# Tuning a minibinder against a LytR/AlgR family response regulator

The target is a LytR/AlgR family response regulator transcription factor from Cyclobacteriaceae, and the sequence used here may be a single domain of it.

Target sequence: MPVPIYDILFLKADGLYTKVYTKTKTYVIRDILKDVLGDLPSSSFVRVHKSYLVNIKHINSFNSKELIIEDHTIPIRRGFYRELHQLTEIK

The starting design was a 74-residue minibinder: SSLLLLILLAYVSGDEKALKKLGKMSEKEAKKLVKEFRKDQKEYLKKKGETPEEIQIISYDDFMKLYKKAKAAQ

The site centered on the target's β-strands, which present D14, Y17, K19 and the stretch from K25 to I29, and continued through a loop onto the helix bearing V36 and D39. The binder met this surface with its first and third helices and nearby loops.

All structures and binding outcomes here were computed rather than measured. Each mutant was built on the best design so far and compared with it.

## L45A + K47E

Both residues sat in the binder's third helix, where L45 made no lasting contact with the target and K47 only grazed target Y17. Together, the mutations were predicted to leave binding about as it was, and they were not kept.

A45 stayed clear of the target and E47 still only brushed Y17, although binder F37 gained contact with target Y27 and binder Q41 hydrogen-bonded to the backbone of target V28. These positions were probably too peripheral for a smaller side chain or a reversed charge to matter.

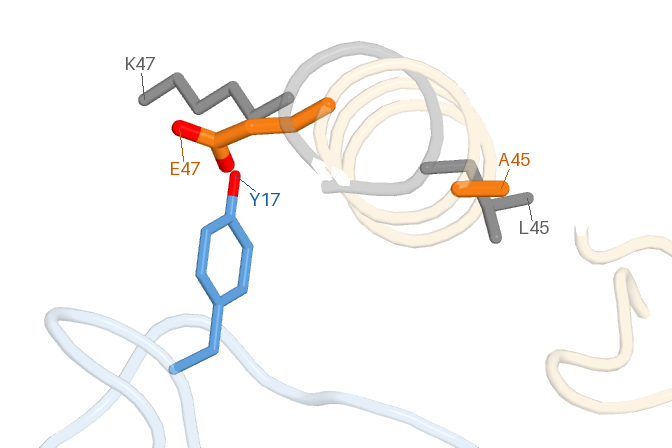
Binder mutations L45A and K47E near target Y17, with old side chains in gray, new ones in orange and target residues in blue. The close-ups each come from a single predicted structure, whose polar contacts are dashed; the text follows the consensus of the predictions, so the two can differ.

## L8M + Y11R

In the first helix, binder L8 lay against target V20, Y27 and I29, while Y11 just reached target Y27. With these mutations, engagement was expected to be roughly preserved, so the starting design stayed.

M8 held V20 and Y27 but lost I29, and R11 brought a positive charge close to the target's positive K25. Binder V12 picked up target Y6. Small losses and gains may have canceled.

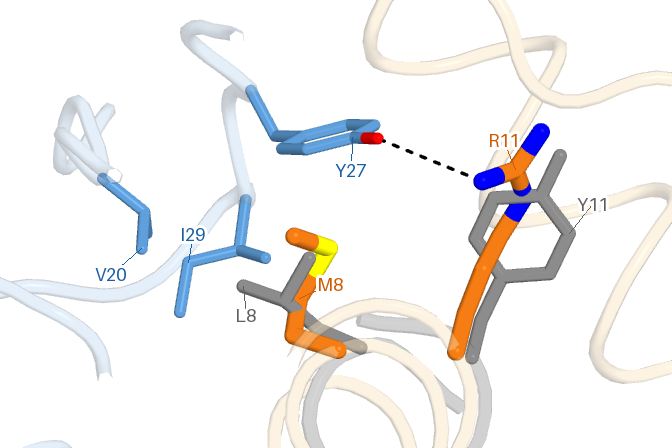
Binder mutations L8M and Y11R with target V20, Y27 and I29.

## S1Y + Y44F

Binder S1, at the chain's tip, hydrogen-bonded to target D31. Y44, in the third helix, nestled among target D14, Y17, K19 and V28 and hydrogen-bonded to D14. The pair yielded a looser predicted binder and was dropped.

Y1 left D31 for target D39. F44 kept all the tyrosine's packing but, having no hydroxyl, could not bond to D14. Either lost hydrogen bond could account for the decline.

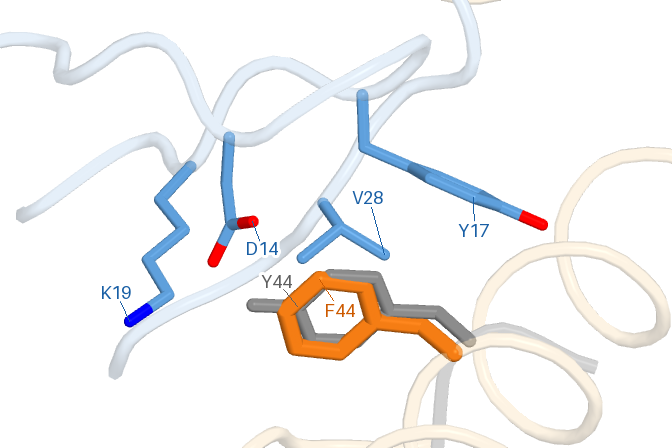
Binder mutation Y44F with target D14, Y17, K19 and V28.

## S1A + Y44H

This mutant changed the same binder residues, the hydrogen-bond partners of target D31 and D14. Against the best design so far, it was predicted to be a far poorer binder.

No reliable binding arrangement emerged, leaving no new contacts to examine. Alanine has no hydroxyl, and histidine is shorter and more polar than tyrosine, so both spots may have suffered.

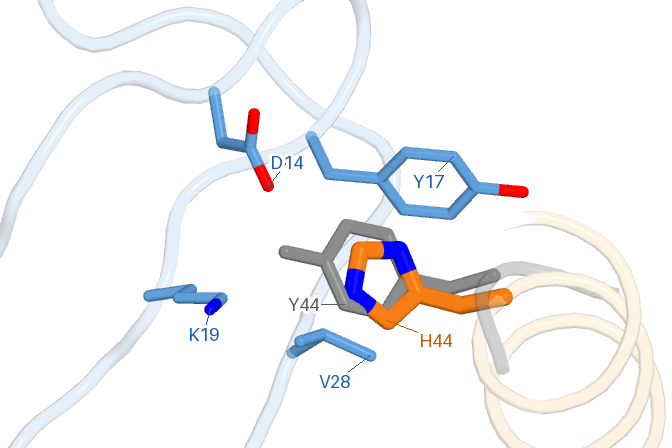
Binder mutation Y44H with target D14, Y17, K19 and V28.

## L9A + F37Y

Binder L9, in the first helix, touched target Y6, and F37, in the third, rested on target I29. Predicted affinity decreased with these mutations, and they were discarded.

A9 had no persistent partner, and Y37 only skimmed target Y27 and V28. The binder shifted: its Y11 reached target V3 and its Q41 bonded to the V28 backbone, but its Y44 no longer packed against target D14. Giving up hydrophobic contact in both helices plausibly unsettled the fit.

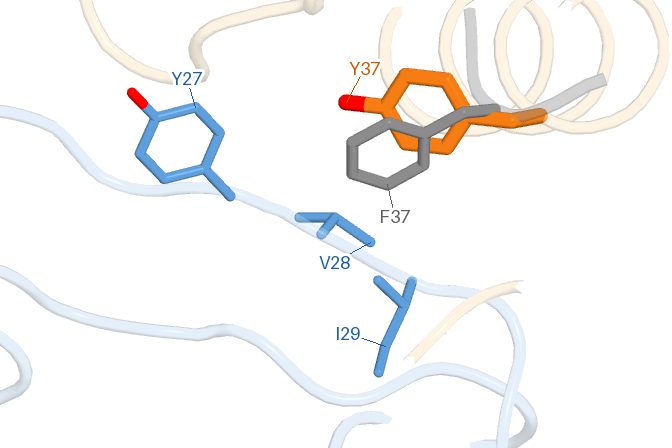
Binder mutation F37Y with target Y27, V28 and I29.

## Y44L + I55L

Binder Y44 spanned target D14, Y17, K19 and V28, and I55, in the loop after the third helix, lay on target T26 and V28. The mutations greatly weakened modeled binding and were set aside.

The binder could not be placed with confidence. Leucine offers neither the ring nor the hydroxyl of tyrosine, which makes position 44 the likelier cause, although the altered branching at 55 may have contributed.

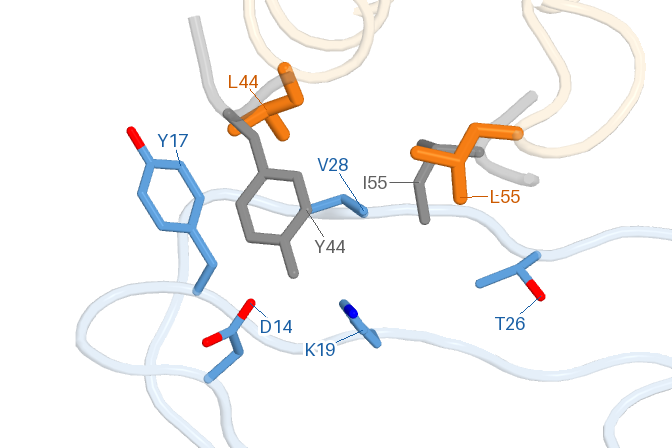
Binder mutations Y44L and I55L with target D14, Y17, K19, T26 and V28.

## S2T + V12L

Near the binder's N-terminus, S2 lightly touched target D31 and D39, while V12, in the first helix, packed against target T22 and Y27. Engagement was predicted to remain much the same, and the starting design stood.

T2 hydrogen-bonded to D39, and L12 kept Y27 while trading T22 for target Y6. The new hydrogen bond brought no clear benefit, perhaps because exposed polar groups bond about as well to water.

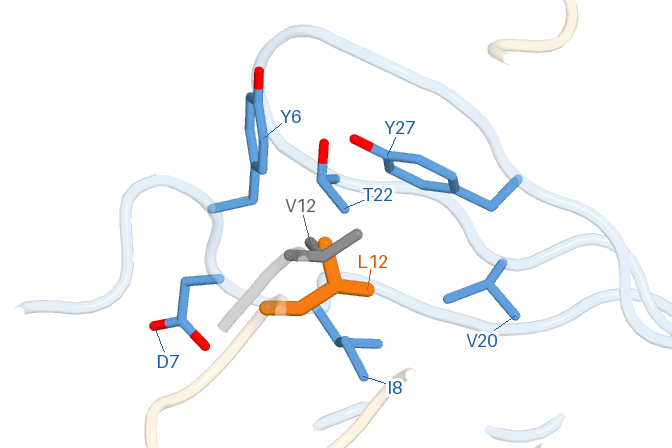
Binder mutation V12L with target Y6, D7, I8, V20, T22 and Y27.

## L5M + G14K

Binder L5, in the first helix, sat against target I29, V36, D39 and L40. G14, in the following loop, had no regular partner. The pair yielded a tighter predicted binder, which became the best design so far.

M5 kept I29, V36 and D39 and exchanged L40 for target L11, while binder L4 gained contact with target R30. Flexible, unbranched methionine may fit this largely hydrophobic patch better. K14 made no lasting contact but could have influenced the loop's shape, so neither mutation can take sole credit.

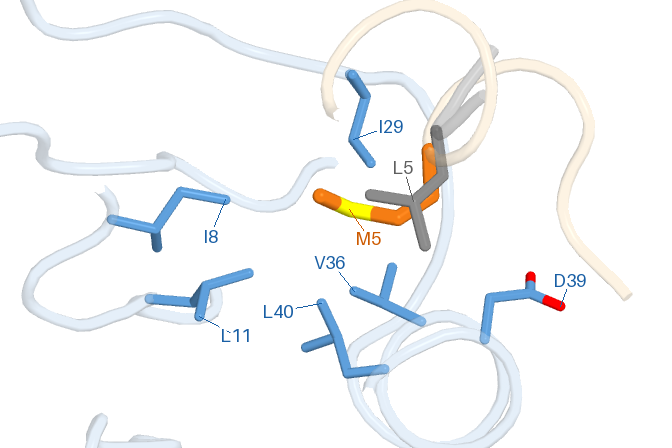
Binder mutation L5M with target I8, L11, I29, V36, D39 and L40.

## L9F + F37Y

In the design carrying L5M + G14K, binder L9 only grazed target I8, D39 and L40, and F37 still rested on target I29. The mutant was predicted to be a poorer binder and was not kept.

F9 packed against target I5, D39 and L40, binder L8 touched I29, and binder Q41 bonded to the target V28 backbone. Y37, however, made only glancing contacts, and binder Y44 again lost its packing against target D14. Both F37Y mutants shared this pattern, suggesting that the added hydroxyl disturbed the seating of the third helix.

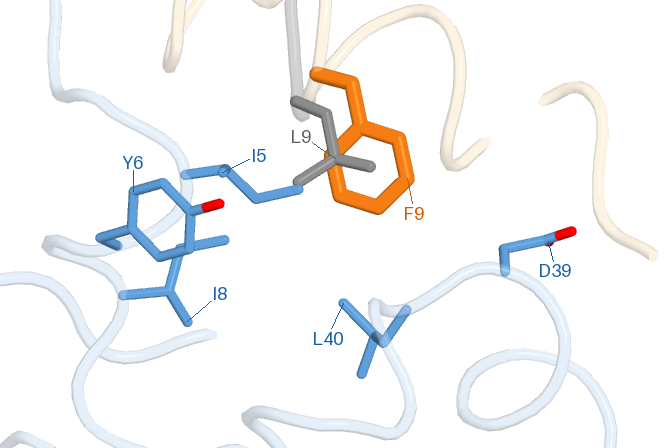
Binder mutation L9F with target I5, Y6, I8, D39 and L40.

## Y44R + K48R

These binder residues, a helical turn apart, both held target D14, Y44 by a hydrogen bond and K48 by a salt bridge. With arginine at both, expected affinity fell sharply, and the mutant was dropped.

No dependable complex was found. Arginine can pair with aspartate, but at position 44 it would also bring positive charge near target K19 and probably mimic the ring's packing poorly.

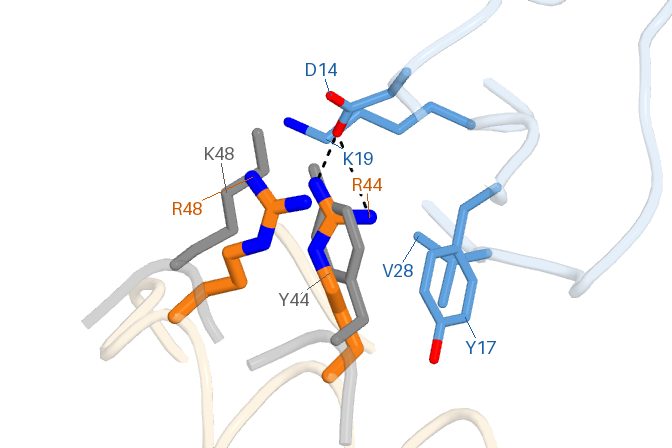
Binder mutations Y44R and K48R with target D14, Y17, K19 and V28.

## S2Y + Y44M

Binder S2 now hydrogen-bonded to target D31 and, through backbone, to D39, while Y44 kept its place beside target D14. These mutations greatly weakened predicted binding and were discarded.

Y2 packed against D39 without either hydrogen bond. M44 retained target Y17 and V28 but lost D14 and K19, and binder M5 slipped off target V36. New contacts from binder D40, Q41 and E43 apparently did not compensate. Every replacement of Y44 had now fared worse, though always alongside another mutation, suggesting that both ring and hydroxyl mattered.

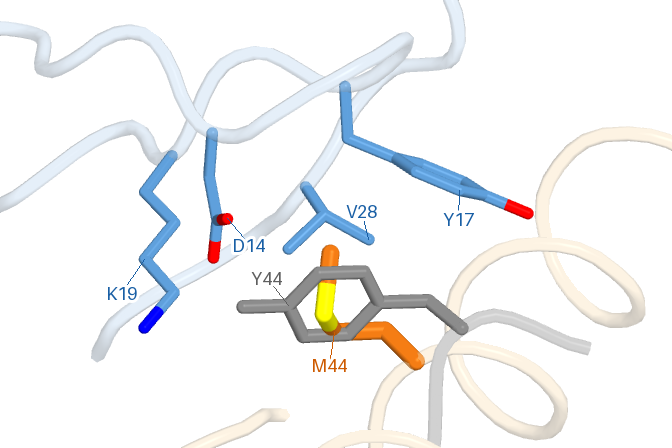
Binder mutation Y44M with target D14, Y17, K19 and V28.

## L4G + F37W

Binder L4, in the first helix, lay on target I29 and R30, and F37 reached I29 from the third. Modeled engagement was impaired, so neither mutation was carried forward.

W37 kept I29 and added a hydrogen bond to the target V28 backbone, but G4 scarcely touched target I29 and D31. Glycine removes side-chain packing and tends to destabilize helices, which may have outweighed that bond. Tryptophan's bulk could also have been a burden.

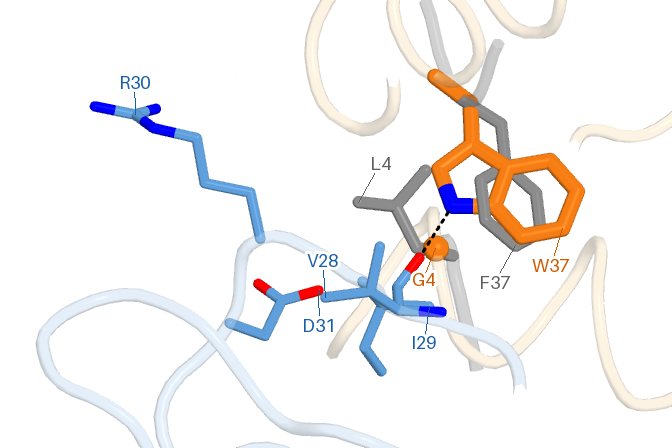
Binder mutations F37W and L4G with target V28, I29, R30 and D31.

## K48L + E54W

Binder K48 formed the salt bridge with target D14, and E54, in the following loop, shared a backbone hydrogen bond with target T26. The pair yielded a much looser predicted binder and was set aside.

L48 lost touch with the target, while W54 kept the backbone bond and added packing against T26. Binder L8 gained target I29, but binder Q41 stopped packing against target V28. The missing salt bridge is a plausible cause, though its effect was not separated from that of the tryptophan.

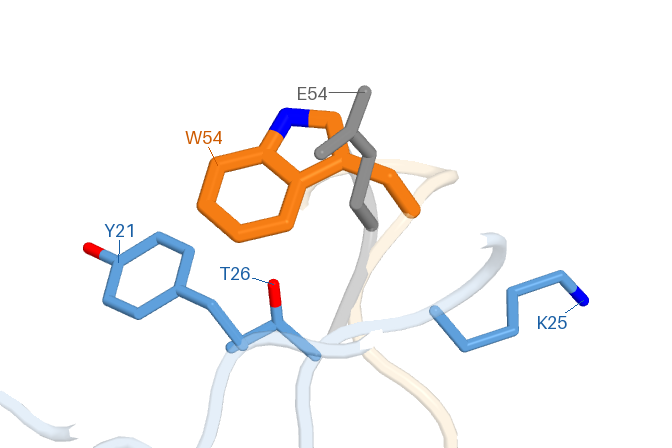
Binder mutation E54W with target Y21, K25 and T26.

## L4F + Q41M

Binder L4 touched target I29 and R30, and Q41, in the third helix, lay against target V28. The mutant was predicted to bind more poorly than the best design so far, which stayed in place.

F4 kept I29 but lost R30, M41 moved from V28 to target Y27, and binder L8 gained I29. Methionine also lacks the amide that let Q41 bond to the V28 backbone in several other mutants. Either mutation could have been responsible.

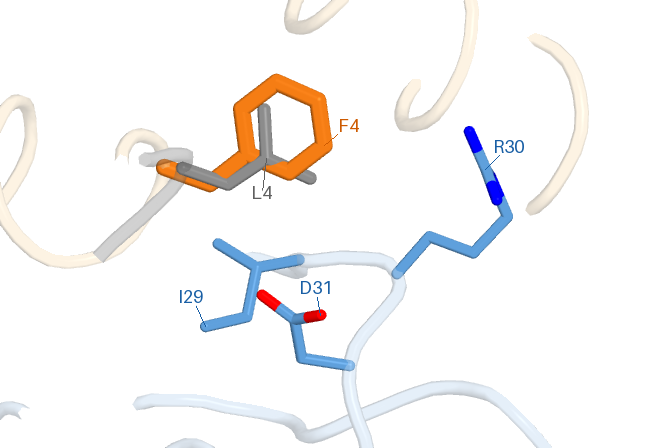
Binder mutation L4F with target I29, R30 and D31.

## L4F + V12I

Here the change at binder L4, which touched target I29 and R30, was paired with one at V12, which met target T22 and Y27. Predicted affinity increased, and both mutations joined L5M + G14K in the best design so far.

F4 again touched only I29, while I12 kept Y27 and exchanged T22 for the more hydrophobic target I8, a plausible source of the gain. Since L4F appeared in both mutants, the contrast suggests that V12I helped, that Q41M hurt, or both.

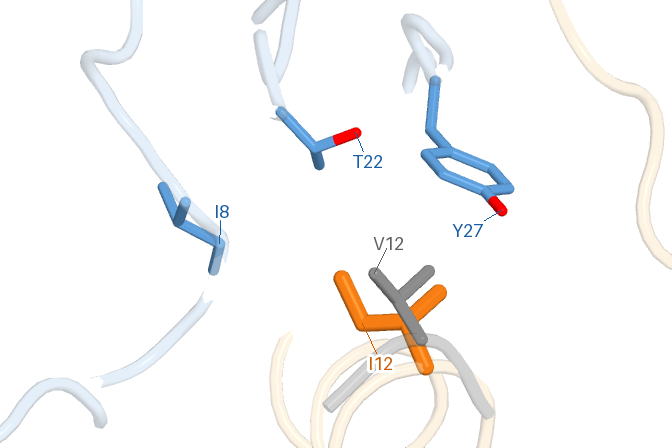
Binder mutation V12I with target I8, T22 and Y27.

## L3V + I12M

Binder L3, at the start of the first helix, brushed target D31, and I12 packed against target I8 and Y27. The mutations strengthened predicted binding and were kept.

Binder V3 still only brushed D31. M12 retained I8 and Y27, and also packed against target V3 and formed a backbone hydrogen bond with it. Binder D15 gained contact with target I5. The longer side chain may have helped recruit the target's N-terminal segment, although L3V was never tested separately.

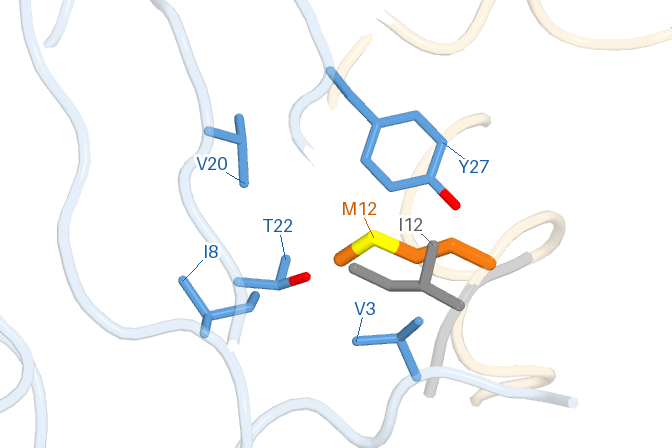
Binder mutation I12M with target V3, I8, V20, T22 and Y27.

## The final design

The best design overall carried L3V + L4F + L5M + V12M + G14K. It was predicted to bind far better than the starting design, with a confidently modeled interface.

Final sequence: SSVFMLILLAYMSKDEKALKKLGKMSEKEAKKLVKEFRKDQKEYLKKKGETPEEIQIISYDDFMKLYKKAKAAQ

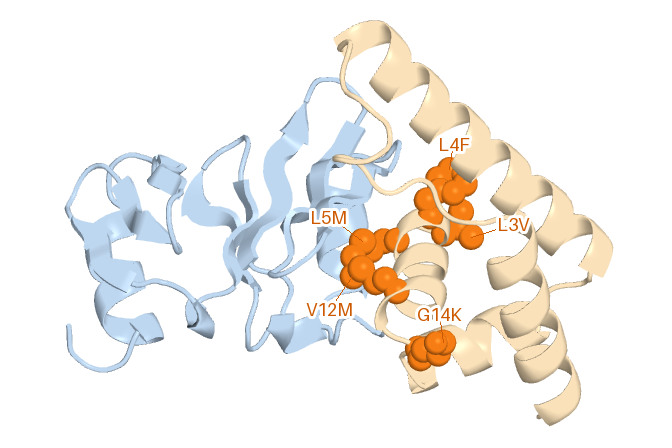
The whole final complex, with the target in pale blue, the binder in pale orange and side chains that differ from the start as orange spheres.

## What this target wants from a binder

The predictions favor a polar anchor around target D14. Binder position 44 did best as tyrosine, with its ring against target Y17, K19 and V28 and its hydroxyl bonded to D14. Alongside it, binder K48 paired with target D14, E50 with target K19, and D40 with target R30. Binder Q41 and I55 covered target V28, and Q56 formed a backbone hydrogen bond with target T26.

Along the first helix, the predictions favor hydrophobic side chains, and all the retained mutations lay in or beside it. Binder F4 joined F37 on target I29, M5 filled the patch around target V36 and L40, L8 covered target V20 and Y27, and M12 reached target V3, I8 and Y27. At the binder's tip, small polar residues suited the target's acidic D31, D35 and D39.

The predictions argue against replacing binder Y44, removing the charge at 48, or placing tyrosine at 1, 2 or 37, glycine at 4, or methionine at 41. Because mutations were always made in pairs, these warnings are inferences, best supported where the pattern recurred, as at positions 44 and 37.